The target, a heme oxygenase from Actinomycetes: MTFSATLRTETMDDHQVANGAEFVRVLFDQRLSLAGFAALVAQHYFIYRVLEEATDAMADDPVAGPFASPELRRLPALEQDLAHLYGPEWASIIEPGPATVAYTERLREVAFTWPGGFVAHHYTRYLGDISGGQAVGAVTERQHGIVDHAGTRFYVFDRIPDRKAFKARYHELLNTSPWDEAERERIIEESRIAYRHNAAVFTDLERHLPQYLVAS

The starting binder, a nanobody: EVQLVESGGGVVQPGGSLRLSCAASGFNLRVLPMYWYRQAAGIERELIAAINPGGGTTYVDSVKGRFTISRDNSENTMYLQMNSLRAEDTGLYYCARPKNVDTHDPDQSLLIWGQGTLVTVSS

Folding the sequences together gives this model.
């Protein structure tokens, strides 16, 4: 079994917990207000700001560097989304929640100095974004009548026209990276930790969920 | 620059109606909880109405059934429709938003305020 297949299998339960969050279900049921969606975008901003700082720090690393694809960058899209959703003073309005603070602290602990840890967090965010993010964008756009991706640019990967080919190259990088069995086990465990942080962000957002439901 | 500008205050007889407006700039009010406060002479500001980001509204008992908070997201404006006005409704009316989105708590120290609009209810 390839490392990419093992990684997917060993993290599947943690990934499914995150995808099964009530916040995610409310979003797909079209019961989430635009404000609730904006709150999610705000938390993404803080996470990707740190993750993309780590990407810059790792760009010349012989192991992590090949993963640092500029086509994946989300921060410019997130800034456009936040300006649209919150208005021009968006940066003074948003704050990281407790789970987002914990997540970014873990990123600073492992993703700037440990190439395997960087890849674990990079994989869990960006491969999810390419795979499942289109559905989130589409549902949100349909529910709120969004045109020209106004507020949903985070889910648009204009520079990746062939997602299957991109994911295949990403899996090839995982499978040909020079990790022994002990390092592979560390990367798997860090990926599980990353998915748990993802789930915790949704739990934070769920504390305000009644205020974010659309009025029926 | 963030601004909240109230308007629509004036002098009205008891039983009358007024509609207050709160025009917001620098941010989109639809994605934040928004509040109306009032301040009678010699009294601290009191929260009287709130509208949450999903559209839910709450009121203090003294205005419930008489006042209606609403918003027009296309105009970036919040409203307070005040009906059956009473002398005790006289005061300065302020709109407010939280400083940050992290909490939906109307703690006054965590709010950004407009300048207020005066409502006088007198015979």
């Amino acid at each position: 079994m390839t490392f990419s297949a093992t990684l997917r299998t060993e993290t599947m339960d943690d990934h499914q917990v995150a995808n099964g969050a009530e916040f995610v279900r409310v979003l797909f049921d079209q019961r989430l207000s635009l404000a609730g969606f904006a709150a999610l975008v705000a938390q993404h901003y803080f996470i990707y700001r740190v993750l993309e700082e780590a990407t810059d720090a790792m760009a010349d690393d012989p192991v992590a560097g090949p993963f640092a694809s500029p086509e994946l960058r989300r921060l410019p899209a997130l800034e456009q989304d936040l300006a649209h959703l919150y208005g021009p003073e968006w940066a003074s309005i948003i704050e990281p929640g407790p789970a987002t603070v914990a997540y970014t602290e873990r990123l600073r602990e492992v993703a700037f100095t440990w190439p395997g840890g960087f890849v674990a967090h990079h994989y869990t965010r960006y491969l999810g974004d390419i795979s499942g993010g289109q559905a989130v964008g589409a549902v949100t756009e349909r529910q709120h009548g969004i045109v020209d991706h106004a507020g949903t640019r985070f889910y648009v990967f204009d520079r990746i026209p062939d997602r299957k080919a991109f994911k295949a190259r990403y899996h090839e990088l995982l499978n040909t990276s020079p990790w022994d069995e002990a390092e592979r086990e560390r990367i798997i465990e860090e990926s599980r930790i990353a998915y748990r942080h993802n789930a915790a962000v949704f739990t934070d957002l769920e504390r305000h969920l009644p205020q974010y439901l659309v009025a029926s | 620059e963030v601004q909240l500008v109230e308007s629509g205050g004036g002098v009205v007889q008891p039983g009358g109606s007024l509609r207050l407006s709160c025009a917001a700039s620098g941010f989109n009010l639809r994605v934040l909880p928004m509040y109306w406060y009032r301040q009678a002479a010699g009294i601290e500001r009191e929260l009287i109405a709130a509208i949450n980001p999903g559209g839910g509204t709450t009121y203090v008992d003294s205005v419930k059934g008489r006042f209606t908070i609403s918003r027009d997201n296309s105009e970036n404006t919040m409203y307070l429709q005040m009906n059956s006005l009473r002398a005790e409704d006289t005061g300065l009316y302020y709109c407010a938003r939280p400083k940050n989105v992290d909490t939906h708590d109307p703690d006054q120290s965590l709010l950004i305020w407009g300048q207020g609009t005066l409502v006088t209810v007198s015979s």

The site spans three stretches of target helix and loop: around L34 and A35, from H84 to E95, and from H208 to A215. The binder's CDR1 and CDR3 meet over target Y86 and I93, while CDR2 and CDR3 reach target Q211 and Y212. Numbering is sequential along each chain and follows no antibody scheme.

Each round ranks a variant against the template, the best binder so far. All structures and outcomes are predictions, with no experimental measurements behind them.

## Round 1

Would N52E, in CDR2, be considered an affinity-maturing change?

Result: No, predicted affinity stays about flat. Glutamate rests against target Q211 as asparagine does. Binder G54 loses a backbone hydrogen bond to that residue while binder N100 gains a bond to the backbone of target I93, perhaps an even trade.

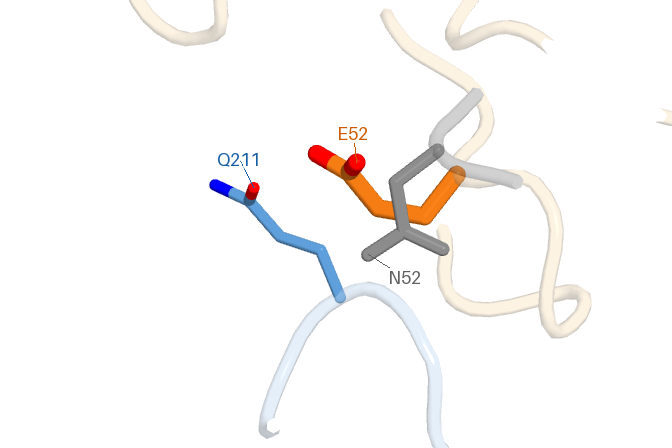
N52E beside target Q211, with the old side chain gray, the new one orange and the target's residues blue. Only one of the repeated predictions is pictured each time, with dashes for its possible hydrogen bonds; a bond that most other predictions lack is treated as absent in the text.

## Round 2

Does L32F, in CDR1, lose or gain affinity relative to the template?

Result: It loses predicted affinity. Leucine lies against target I93, whereas phenylalanine cannot be placed with confidence. The rigid ring may fit poorly here, but that explanation is uncertain.

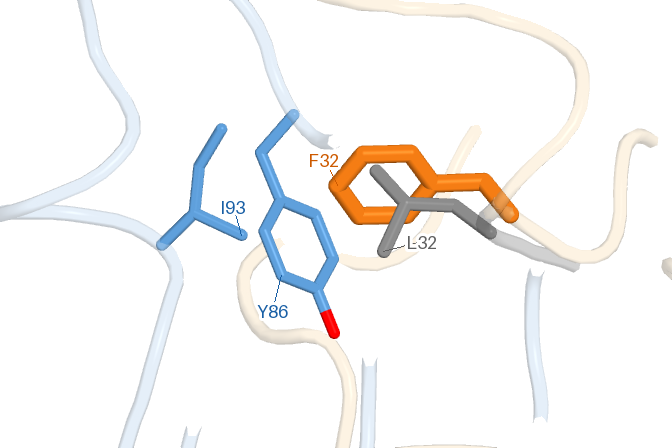
L32F with target Y86 and I93.

## Round 3

For binding, is N100K, in CDR3, an upgrade or a downgrade?

Result: A large predicted upgrade, and the new template. Both residues hydrogen-bond to the backbone of target S92 and touch target E95, so the contacts alone do not explain the gain. Lysine's positive charge plausibly complements that glutamate.

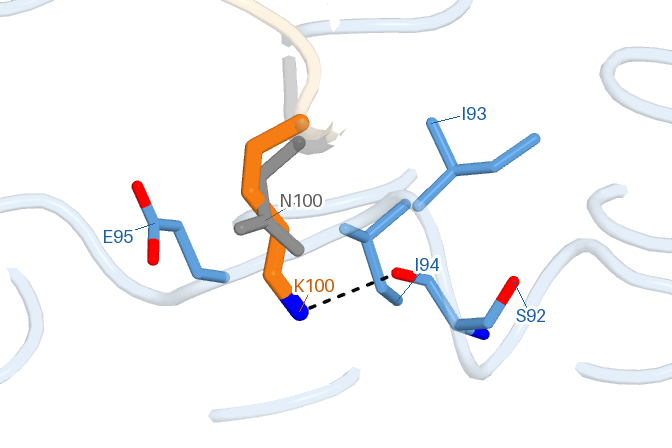
N100K with target S92, I93, I94 and E95.

## Round 4

True or false: F27E, in CDR1, would outperform the template.

Result: False, it is expected to underperform badly. Phenylalanine only grazes target Y86, G87 and I93, and glutamate just Y86. Yet binder E1 and G26 lose their hydrogen bonds to target E89, and binder P53 leaves target A35. The ring may support the loop shape that positions other residues.

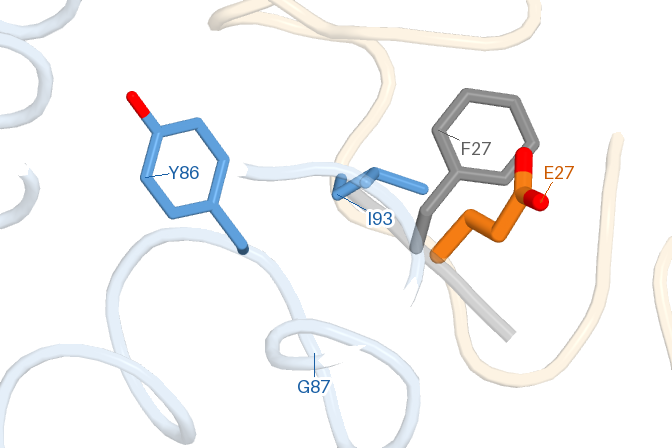
F27E with target Y86, G87 and I93.

## Round 5

Would D102G/H104F, in CDR3, mature affinity?

Result: Yes, predicted affinity improves, and both mutations join the template. Binder D102 hydrogen-bonds to target Y212, whereas glycine bonds through its backbone to target H208. At binder position 104, phenylalanine gives up histidine's hydrogen bond to target Q211 but still nestles against target H208, Q211 and Y212. A more flexible backbone or a more hydrophobic ring could help, but neither mutation can be credited alone.

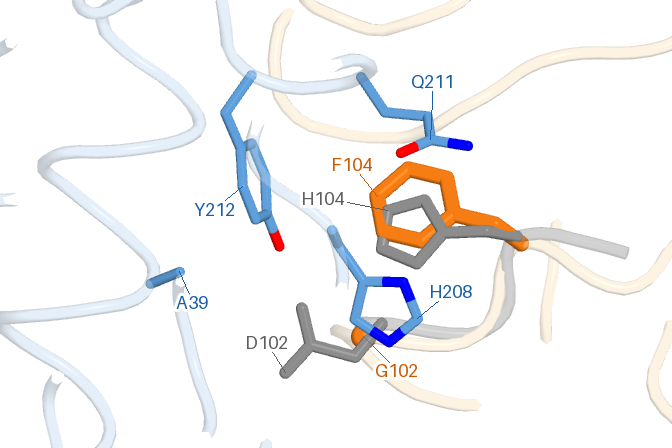
D102G/H104F with target A39, H208, Q211 and Y212.

## Round 6

Does affinity rise or fall with R30E, in CDR1?

Result: Neither gain nor loss is predicted. Both side chains lean on target L34, suggesting that charge matters little here. Binder V31 also reaches that leucine, while binder N28 loses its hydrogen bond to target H84.

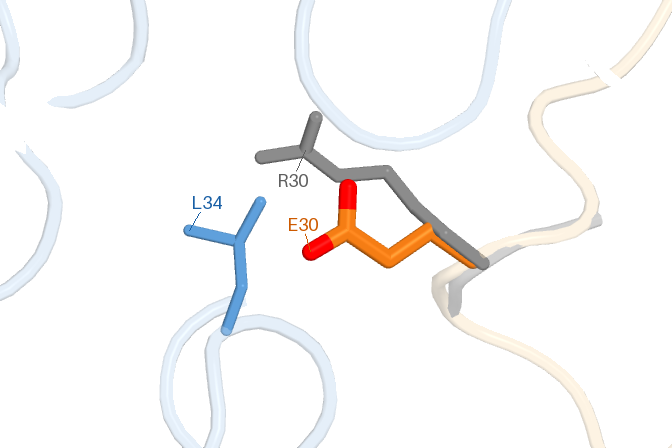
R30E beside target L34.

## Round 7

Is V101A, in CDR3, an upgrade or a downgrade?

Result: A predicted upgrade, which is carried forward. Alanine keeps valine's contacts with target Y86 and I93, including the backbone hydrogen bond to I93. It no longer reaches target I94, and binder K100 stops touching target I93. Lost contacts do not explain a gain, but the smaller side chain may let the loop settle with less strain.

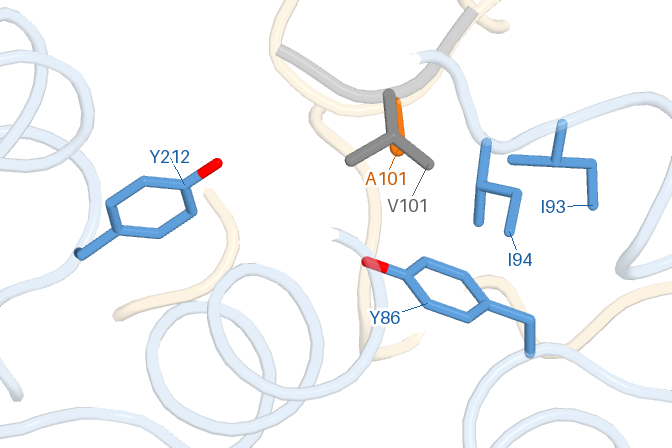
V101A with target Y86, I93, I94 and Y212.

## Round 8

True or false: R30E/N52E would outperform the template.

Result: False, the two roughly tie in predicted binding. Binder E30 keeps arginine's contact with target L34. In this template binder N52 hydrogen-bonds to target Q211, which glutamate merely touches. Binder N28 also loses its bond to target H84, while binder V31 gains contact with target L34. Neither bond appears essential.

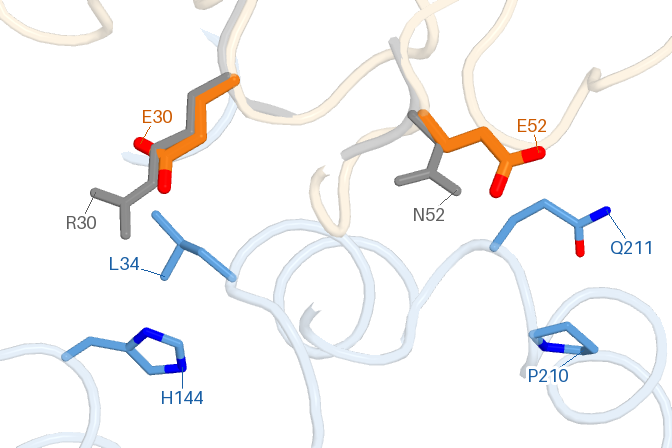
R30E/N52E with target L34, H144, P210 and Q211.

## Round 9

Would R30E alone mature affinity now that the template carries A101?

Result: No, modelled affinity stays about flat. As in round 6, glutamate replaces arginine against target L34, binder V31 joins it there, and binder N28 loses its bond to target H84.

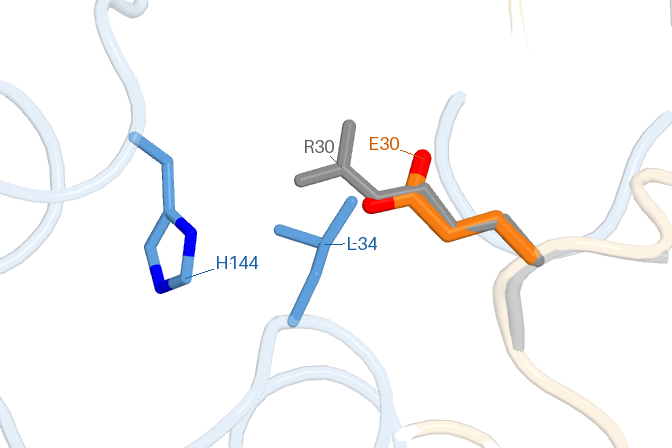
R30E with target L34 and H144.

## Round 10

Does N28D, in CDR1, lose or gain affinity?

Result: It loses computed affinity. Aspartate keeps the packing and backbone bond with target Y86 but loses asparagine's hydrogen bonds to the backbone of target H84 and L85. The likely reason is that an amide can donate hydrogens to carbonyl oxygens and a carboxylate cannot. Binder N52 also loses its bond to target Q211.

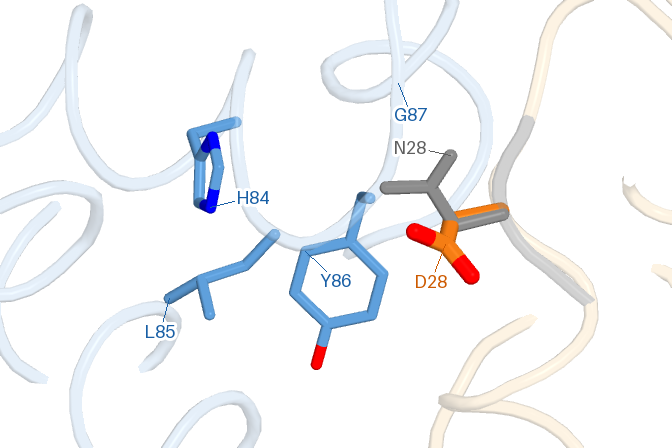
N28D with target H84, L85, Y86 and G87.

## Round 11

For binding, is A101L an upgrade or a downgrade?

Result: A predicted downgrade. Leucine retains alanine's contacts and adds target A39 and I94, while binder P53 meets target Y212. The extra contacts do not explain the decline. Since alanine outranks both valine and leucine, bulk here probably crowds the interface.

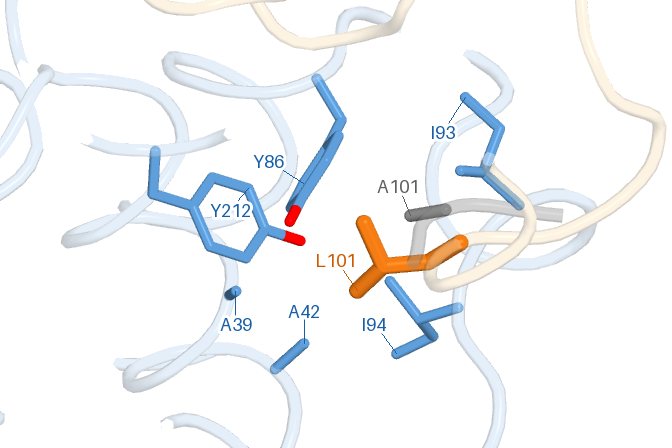
A101L with target A39, A42, Y86, I93, I94 and Y212.

## Round 12

True or false: G26L/G54S, in CDR1 and CDR2, would outperform the template.

Result: False, they are expected to roughly tie. Binder L26 keeps glycine's backbone bond to target E89 and adds packing against target P88 and E89. Binder S54 loses glycine's backbone bond to target A215 and only skims the surface. Binder E1 and V2 lose their hold on target E89, and binder A101 its packing against target I93. Gains and losses may cancel.

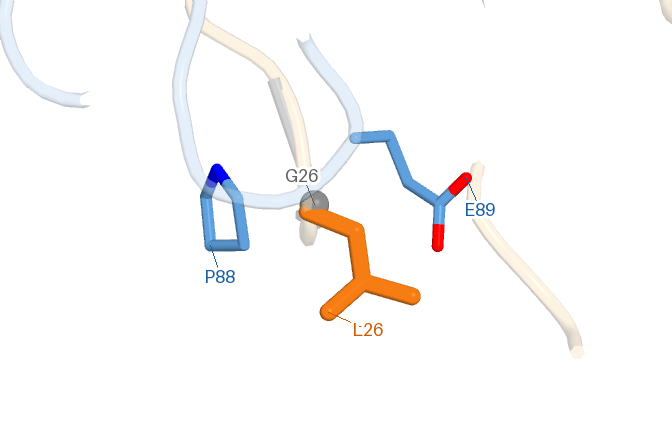
G26L with target P88 and E89.

## Round 13

Would F27R count as affinity-maturing?

Result: No, it sharply erodes predicted affinity. Arginine brushes target H84 and L85 instead of phenylalanine's light contacts around target Y86. Although binder V31 reaches target A38, binder G26 loses its hydrogen bond to target E89, and binder N28 its bonds to target H84 and L85. As with glutamate, a charged replacement seems to unsettle CDR1.

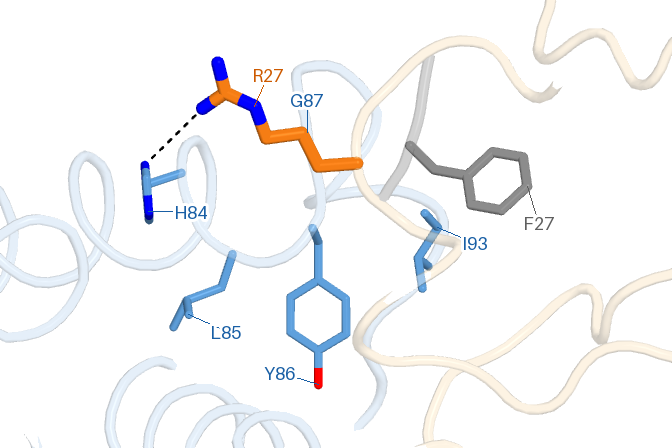
F27R with target H84, L85, Y86, G87 and I93.

## Round 14

Relative to the template, does R30E/N52D lose or gain affinity?

Result: Neither, as modelled. Binder E30 stays against target L34, and binder D52 touches target Q211 without asparagine's hydrogen bond. Binder V31 picks up target L34 and A38, perhaps offsetting this loss and that of the bond from binder N28 to target H84.

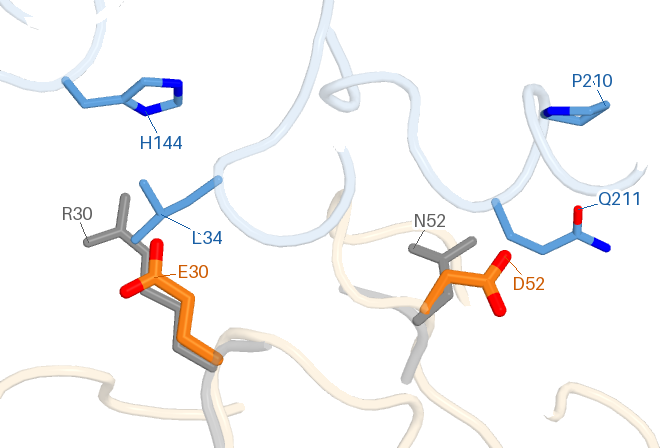
R30E/N52D with target L34, H144, P210 and Q211.

## Round 15

Is N52K an upgrade or a downgrade?

Result: Neither; the prediction is a sideways move. Lysine replaces the hydrogen bond to target Q211 with simple contact, and binder P53 gains contact with target Q211 and Y212. The position seems to tolerate either charge.

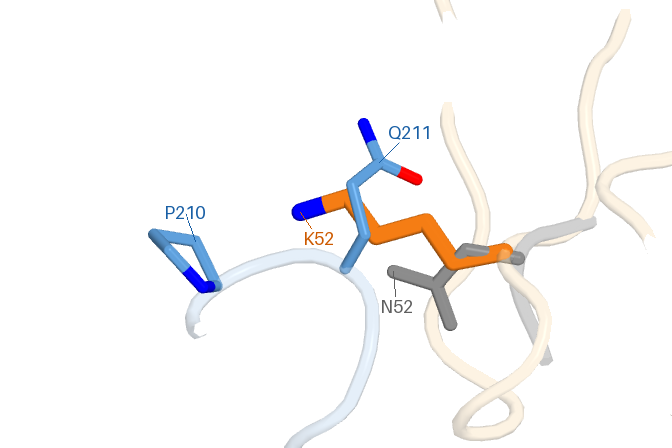
N52K with target P210 and Q211.

## What the target wants

The top-ranked design carries N100K/V101A/D102G/H104F. It is predicted to bind far better than the starting binder, and its interface is modelled with confidence.

Its sequence: EVQLVESGGGVVQPGGSLRLSCAASGFNLRVLPMYWYRQAAGIERELIAAINPGGGTTYVDSVKGRFTISRDNSENTMYLQMNSLRAEDTGLYYCARPKKAGTFDPDQSLLIWGQGTLVTVSS

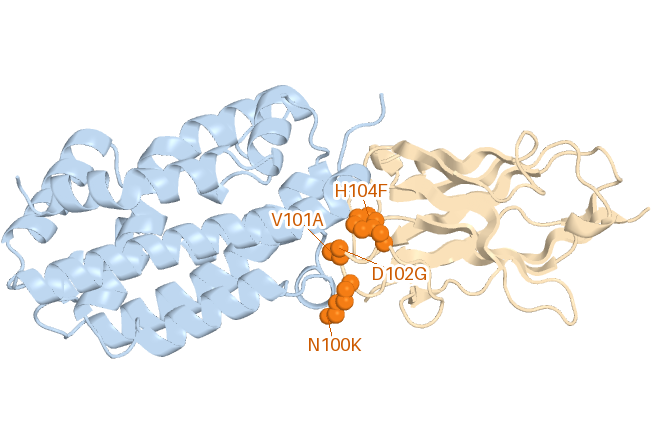
The final complex, with the target pale blue, the binder pale orange and the side chains that differ from the start as orange spheres.

In the binder's CDR3, the predictions favor lysine at 100 beside target E95, a small alanine at 101 against target Y86 and I93, and glycine at 102 paired with phenylalanine at 104 near target H208, Q211 and Y212. In CDR1, they favor keeping F27 as a likely loop support, N28 as a hydrogen-bond donor to the target backbone, and leucine at 32.

Binder positions 30 and 52 accept the charge changes tried, without predicted benefit. The predictions argue against a charged residue at 27, aspartate at 28, phenylalanine at 32 and added bulk at 101.